The binder covers a largely helical surface of a polysaccharide pyruvyl transferase domain-containing protein from Candidatus Gottesmanbacteria. Leucines and tyrosines make up much of this patch, with charged residues and loops alongside them.

Target sequence: MKKIIYCLGNEVVDIDSLPLKMMPYLSKKFPQINFLPFDPTESTETGNKMIFLDTVFGIKKIKLITDLKNLSLSPRNSVHDYDLPLYLGLMLKLKKIKEFTVIGLPVNYPLKKALKEVSPYIKDI

The starting design is a three-helix minibinder of 65 residues: SPETIDEIFQRLFPELQAALRRAREAGDVPATERFEKRRRFVLRQLSEAEAASGGGGEEVARLLQ

Every structure and outcome here reflects a computed view of the interface, not a laboratory measurement. Each design applies mutations to the current lead, the best binder up to that point. Residues belong to the binder unless identified as the target's.

## Design 1: D6Y, R34E and R44T

The model says that D6Y, R34E and R44T together greatly weaken the interface. In the starting design, D6 on helix 1 forms a salt bridge with target K93, R34 on helix 2 forms one with target D83, and R44 has no stable contact. The mutations remove both charge pairings, and the binder can no longer be placed reliably. Their separate effects are unresolved here.

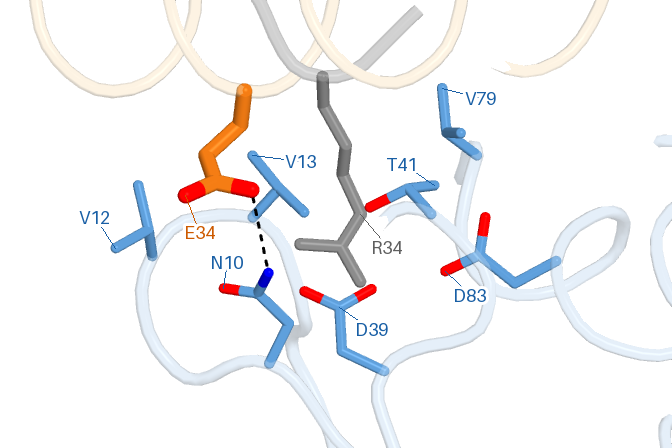
R34E near target D39, V79 and D83, with the old side chain gray, the new one orange and target residues blue. Dashes in these pictures mark polar contacts in a single prediction; a bond that most other predictions lack is treated as absent in the text.

## Design 2: I8R

Introducing I8R lowers the predicted affinity. I8 on helix 1 rests against target L68 and K69, whereas the arginine only grazes target L68. Hydrogen bonds from R11 to target S72 and from R38 to the backbone of target V79 also disappear, suggesting that in this background the mutation disturbs how the binder sits.

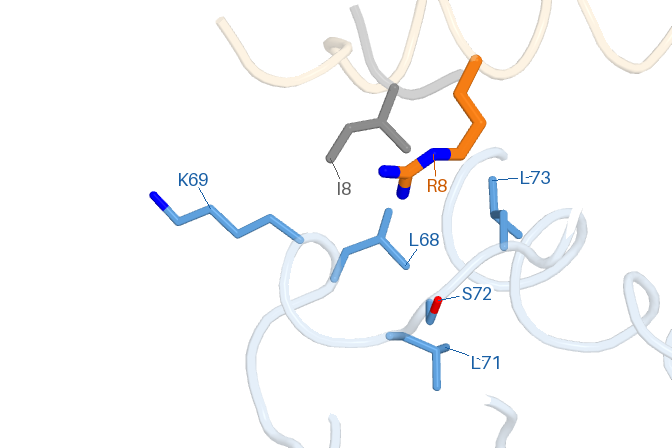
I8R beside target L68, K69 and S72.

## Design 3: D6Y

For D6Y alone, predicted binding is sharply down. Tyrosine lacks the negative charge that pairs D6 with target K93, and no dependable binding mode emerges. This mutation is therefore enough to cause a loss like that of design 1, whether through the missing charge or the added bulk.

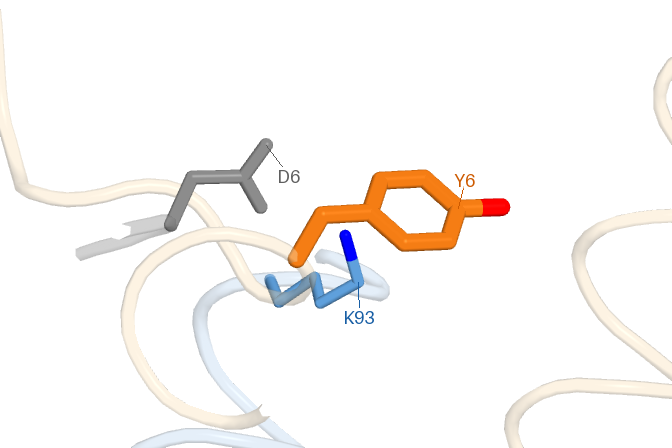
D6Y near target K93, with the variant laid onto the earlier design's pose.

## Design 4: D6Q, V42M and L46M

The modelled interface is much weaker with D6Q, V42M and L46M. Glutamine removes the charge facing target K93. On helix 2, the methionines replace V42, which lies against target L86 and L90, and L46, which meets target L90 and K93. The variant's placement is too uncertain to give new contacts. The lost salt bridge is a plausible cause, but the methionines may contribute.

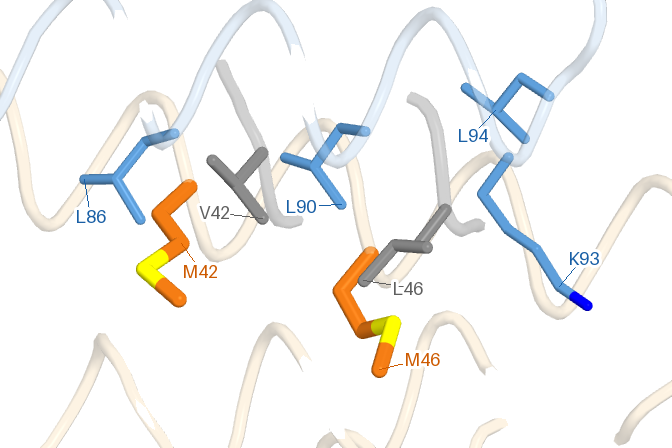
V42M and L46M with target L86, L90, K93 and L94.

## Design 5: E3W

Introducing E3W greatly lowers the expected affinity. E3 sits in a loop near the N-terminus and only brushes target K69, yet with tryptophan there the model finds no convincing arrangement of the complex. The contacts do not explain so large a loss.

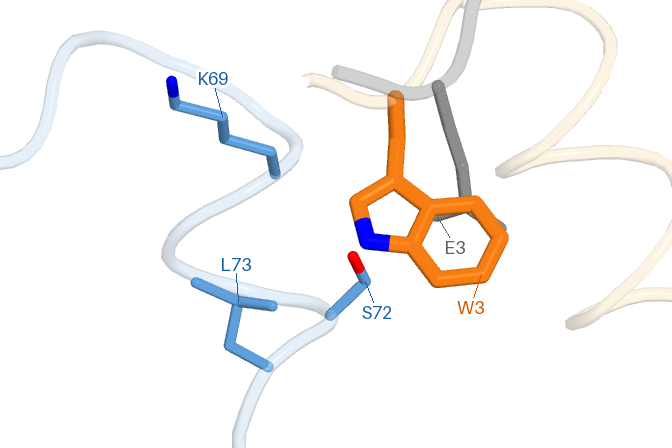
E3W near target K69, S72 and L73.

## Design 6: R38M

The prediction for R38M is that binding goes up. R38 on helix 2 forms a salt bridge with target D83 and a hydrogen bond to the backbone of target V79. Methionine gives up both, but stays against target T41 and D83 and reaches target L86 and Y87. R34 also gains a hydrogen bond to target T41.

A flexible nonpolar chain probably suits this partly hydrophobic spot better than a charge that must shed water to enter it. This design becomes the current lead.

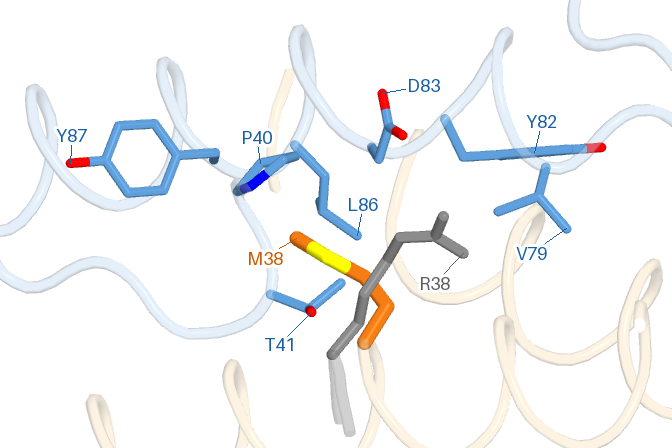
R38M among target T41, D83, L86 and Y87.

## Design 7: F41M

According to the model, F41M leaves the interface about as strong as before. F41 on helix 2 spans target T41, E42, S43, Y87, L90 and M91, of which methionine retains T41 and L90. The ring appears dispensable when another hydrophobic side chain takes its place, but the mutation offers no clear gain and is not kept.

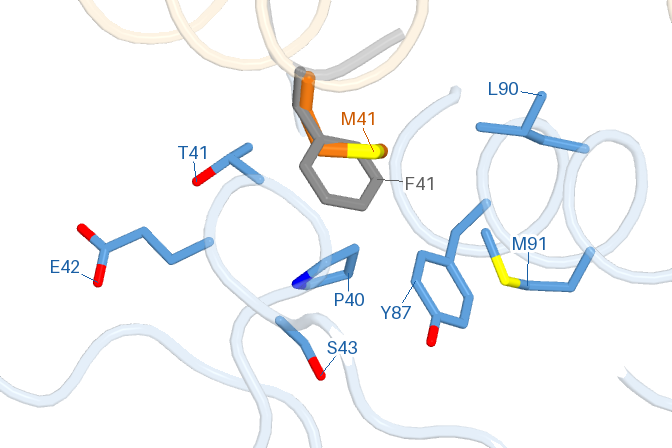
F41M with target T41, Y87, L90 and M91.

## Design 8: L16I, P30L and M38Y

Introducing L16I, P30L and M38Y sharply lowers the computed affinity. On helix 1, I16 keeps the leucine's contact with target L86 but loses target Y82. Y38 hydrogen-bonds to target D83 but loses target Y87, and position 30 has no stable contact in either form. Helix 1 also loses contacts with target K69 and S72. The bulky tyrosine or the branched isoleucine may unseat that helix, although neither is tested alone.

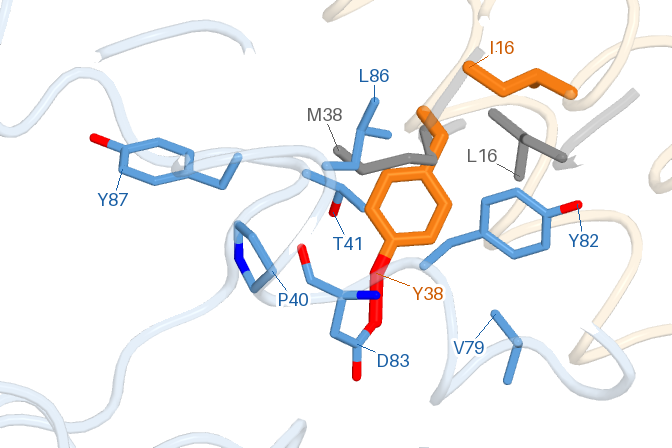
M38Y and L16I with target Y82, D83, L86 and Y87.

## Design 9: R34K

For R34K, predicted binding is essentially flat. In the current lead, R34 forms salt bridges with target D39 and D83 and a hydrogen bond to target T41. Lysine retains the bridge to target D39 and lies against target T41 and V79. Keeping a positive charge near these acids may be sufficient. The lead retains arginine.

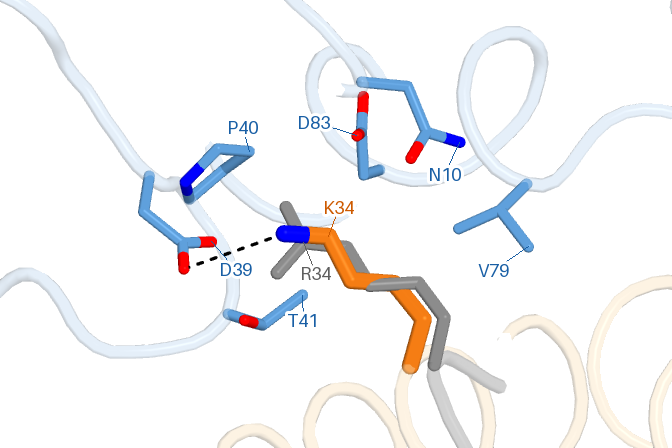
R34K near target D39, T41, V79 and D83.

## Design 10: D6Y, E15I and F41S

The model indicates a far weaker interface with D6Y, E15I and F41S. The mutations remove the charge paired with target K93, replace a glutamate that skims target Y82, and exchange the broad F41 ring for a small polar group. No reliable pose results. D6Y, already damaging alone in the starting design, could account for this, so the other effects remain unknown.

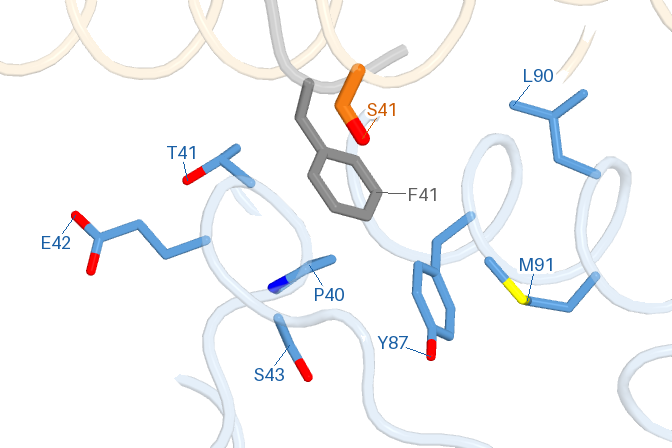
F41S with target T41, Y87, L90 and M91.

## Design 11: M38D

Introducing M38D lowers the predicted affinity. Aspartate still meets target T41 and D83 but no longer reaches target L86 and Y87, and it sets a negative charge beside that of target D83. Repulsion and reduced hydrophobic packing are the likely costs, consistent with the advantage of methionine in design 6.

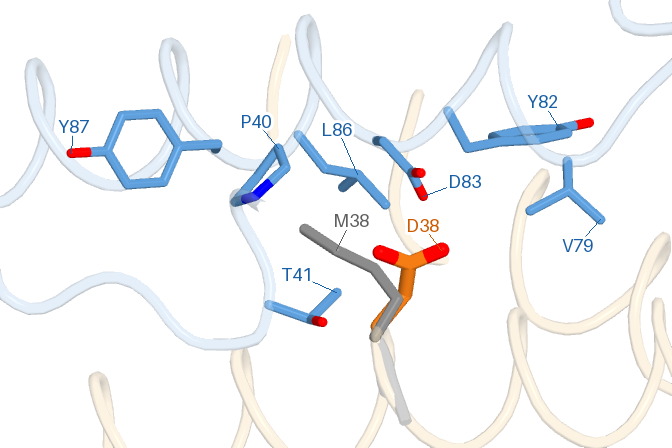
M38D among target T41, D83, L86 and Y87.

## Design 12: R11K

The call for R11K is that predicted binding stays roughly level. R11 on helix 1 donates a hydrogen bond to target S72, while lysine finds no lasting partner. That bond appears to contribute little, and the current lead is unchanged.

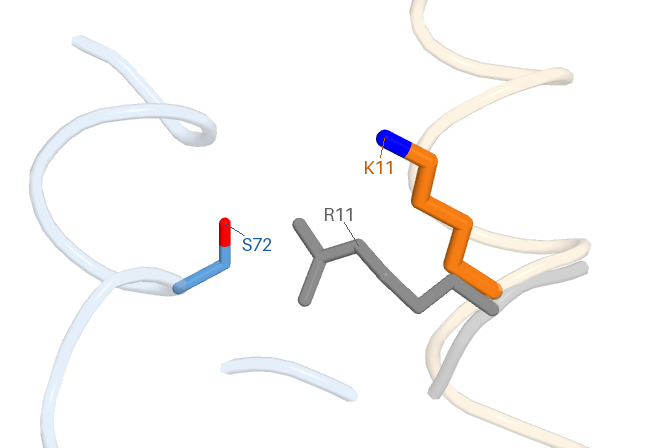
R11K near target S72.

## Design 13: Q45M

The model says that Q45M weakens the interface. Q45 on helix 2 lies against target L90 and hydrogen-bonds to target K96. Methionine packs more widely, across target L90, M91, L94 and K96, but loses the hydrogen bond. The polar interaction seems to be worth more here than the extra nonpolar contact.

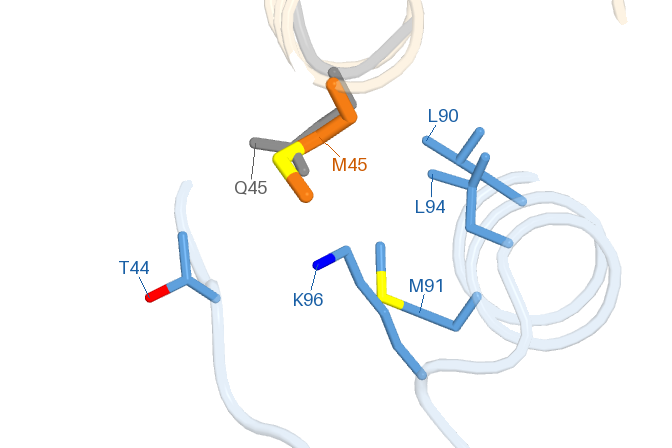
Q45M with target L90, M91, L94 and K96.

## Design 14: F35R

Introducing F35R raises the predicted affinity. F35 on helix 2 rests on target V79 and Y82. Arginine keeps the contact with target Y82 and adds a salt bridge to target D81. The binder also shifts: I5 leaves target L92 and K93, D6 loses its bridge to target K93, and L64 engages that lysine instead.

The gain may come from the new charge pair, the altered pose or both. This design becomes the current lead, carrying R38M and F35R.

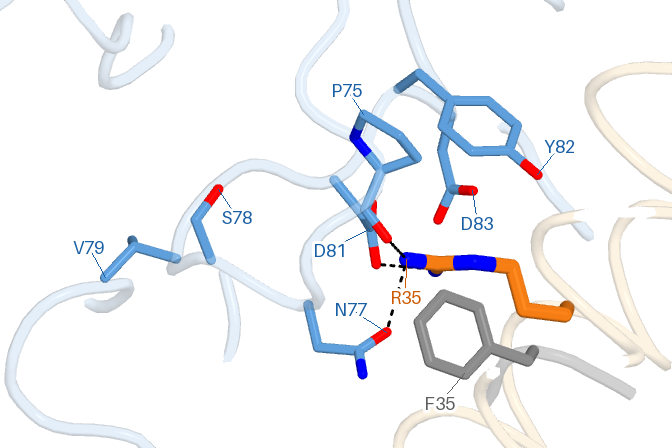
F35R near target V79, D81 and Y82.

## Design 15: I8R, P14A and E58G

With I8R, P14A and E58G, computed binding is up. I8 has no stable contact in the shifted lead, whereas R8 lies along target L68 and K69. I5 regains target L92 and K93, the D6 salt bridge returns, and L64 disengages. Positions 14, in helix 1, and 58, in a loop, make no persistent contact before or after.

Because I8R was unfavorable in design 2, its effect may depend on the surrounding sequence. Alternatively, replacing proline may steady helix 1. No mutation can be credited individually, and all three pass into the current lead.

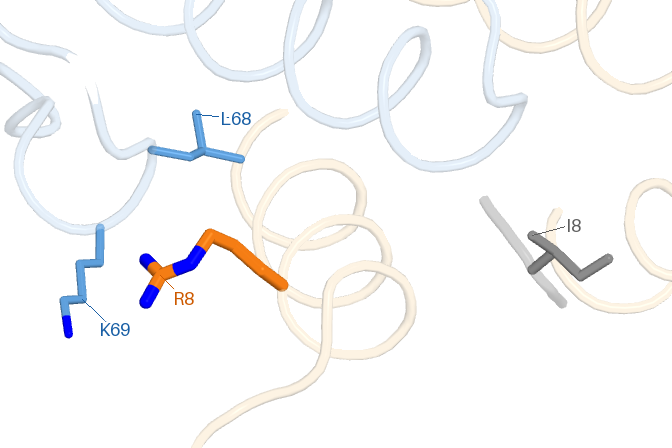
I8R beside target L68 and K69, with the old binder laid onto the new pose.

## Design 16: R8E, L16Y and R35Q

In the model, R8E, L16Y and R35Q greatly weaken the interface. E8 still meets target L68 and K69 and adds a hydrogen bond to target S72, while Y16 retains target Y82 and L86. R35 only grazes target Y82 in the current lead, whereas Q35 hydrogen-bonds to target D83 and the backbone of target V79.

However, L12 loses its packing against target L73 and L86. The new polar bonds may fail to repay that hydrophobic loss, though the responsible mutation is unresolved.

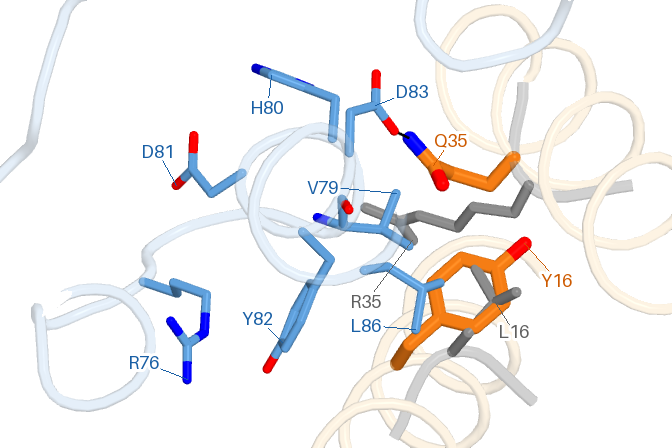
R35Q and L16Y with target V79, Y82, D83 and L86.

## The resulting binder and what the target favors

Design 15 is the best overall and is predicted to bind far better than the starting design. It carries I8R, P14A, F35R, R38M and E58G.

Final sequence: SPETIDERFQRLFAELQAALRRAREAGDVPATERREKMRRFVLRQLSEAEAASGGGGGEVARLLQ

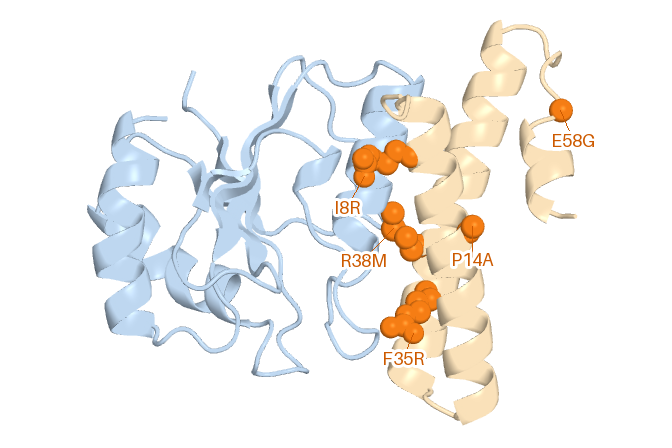
The final complex, with the target pale blue, the binder pale orange and side chains that differ from the start shown as orange spheres.

The predictions favor a hydrophobic face over target Y82, L86, Y87 and L90. F9, L12, F13 and L16 supply it from helix 1, and M38, F41, V42 and L46 from helix 2, although most of these are not tested individually. Methionine is the best of the residues tried at position 38, while position 41 accepts phenylalanine or methionine.

Around this face, the predictions favor complementary polar groups: aspartate at position 6 for target K93, glutamine at 45 for target K96, and arginine or lysine at 34 near the target's acidic residues. Arginine is preferred to phenylalanine at 35, although its bridge to target D81 does not persist in the final complex. Arginine at 8 is supported only together with the other retained mutations.

They argue against tyrosine at position 6, tryptophan at 3, a negative charge at 38 and methionine at 45. Added hydrogen bonds or wider packing do not ensure better predicted binding when existing interactions are lost in exchange.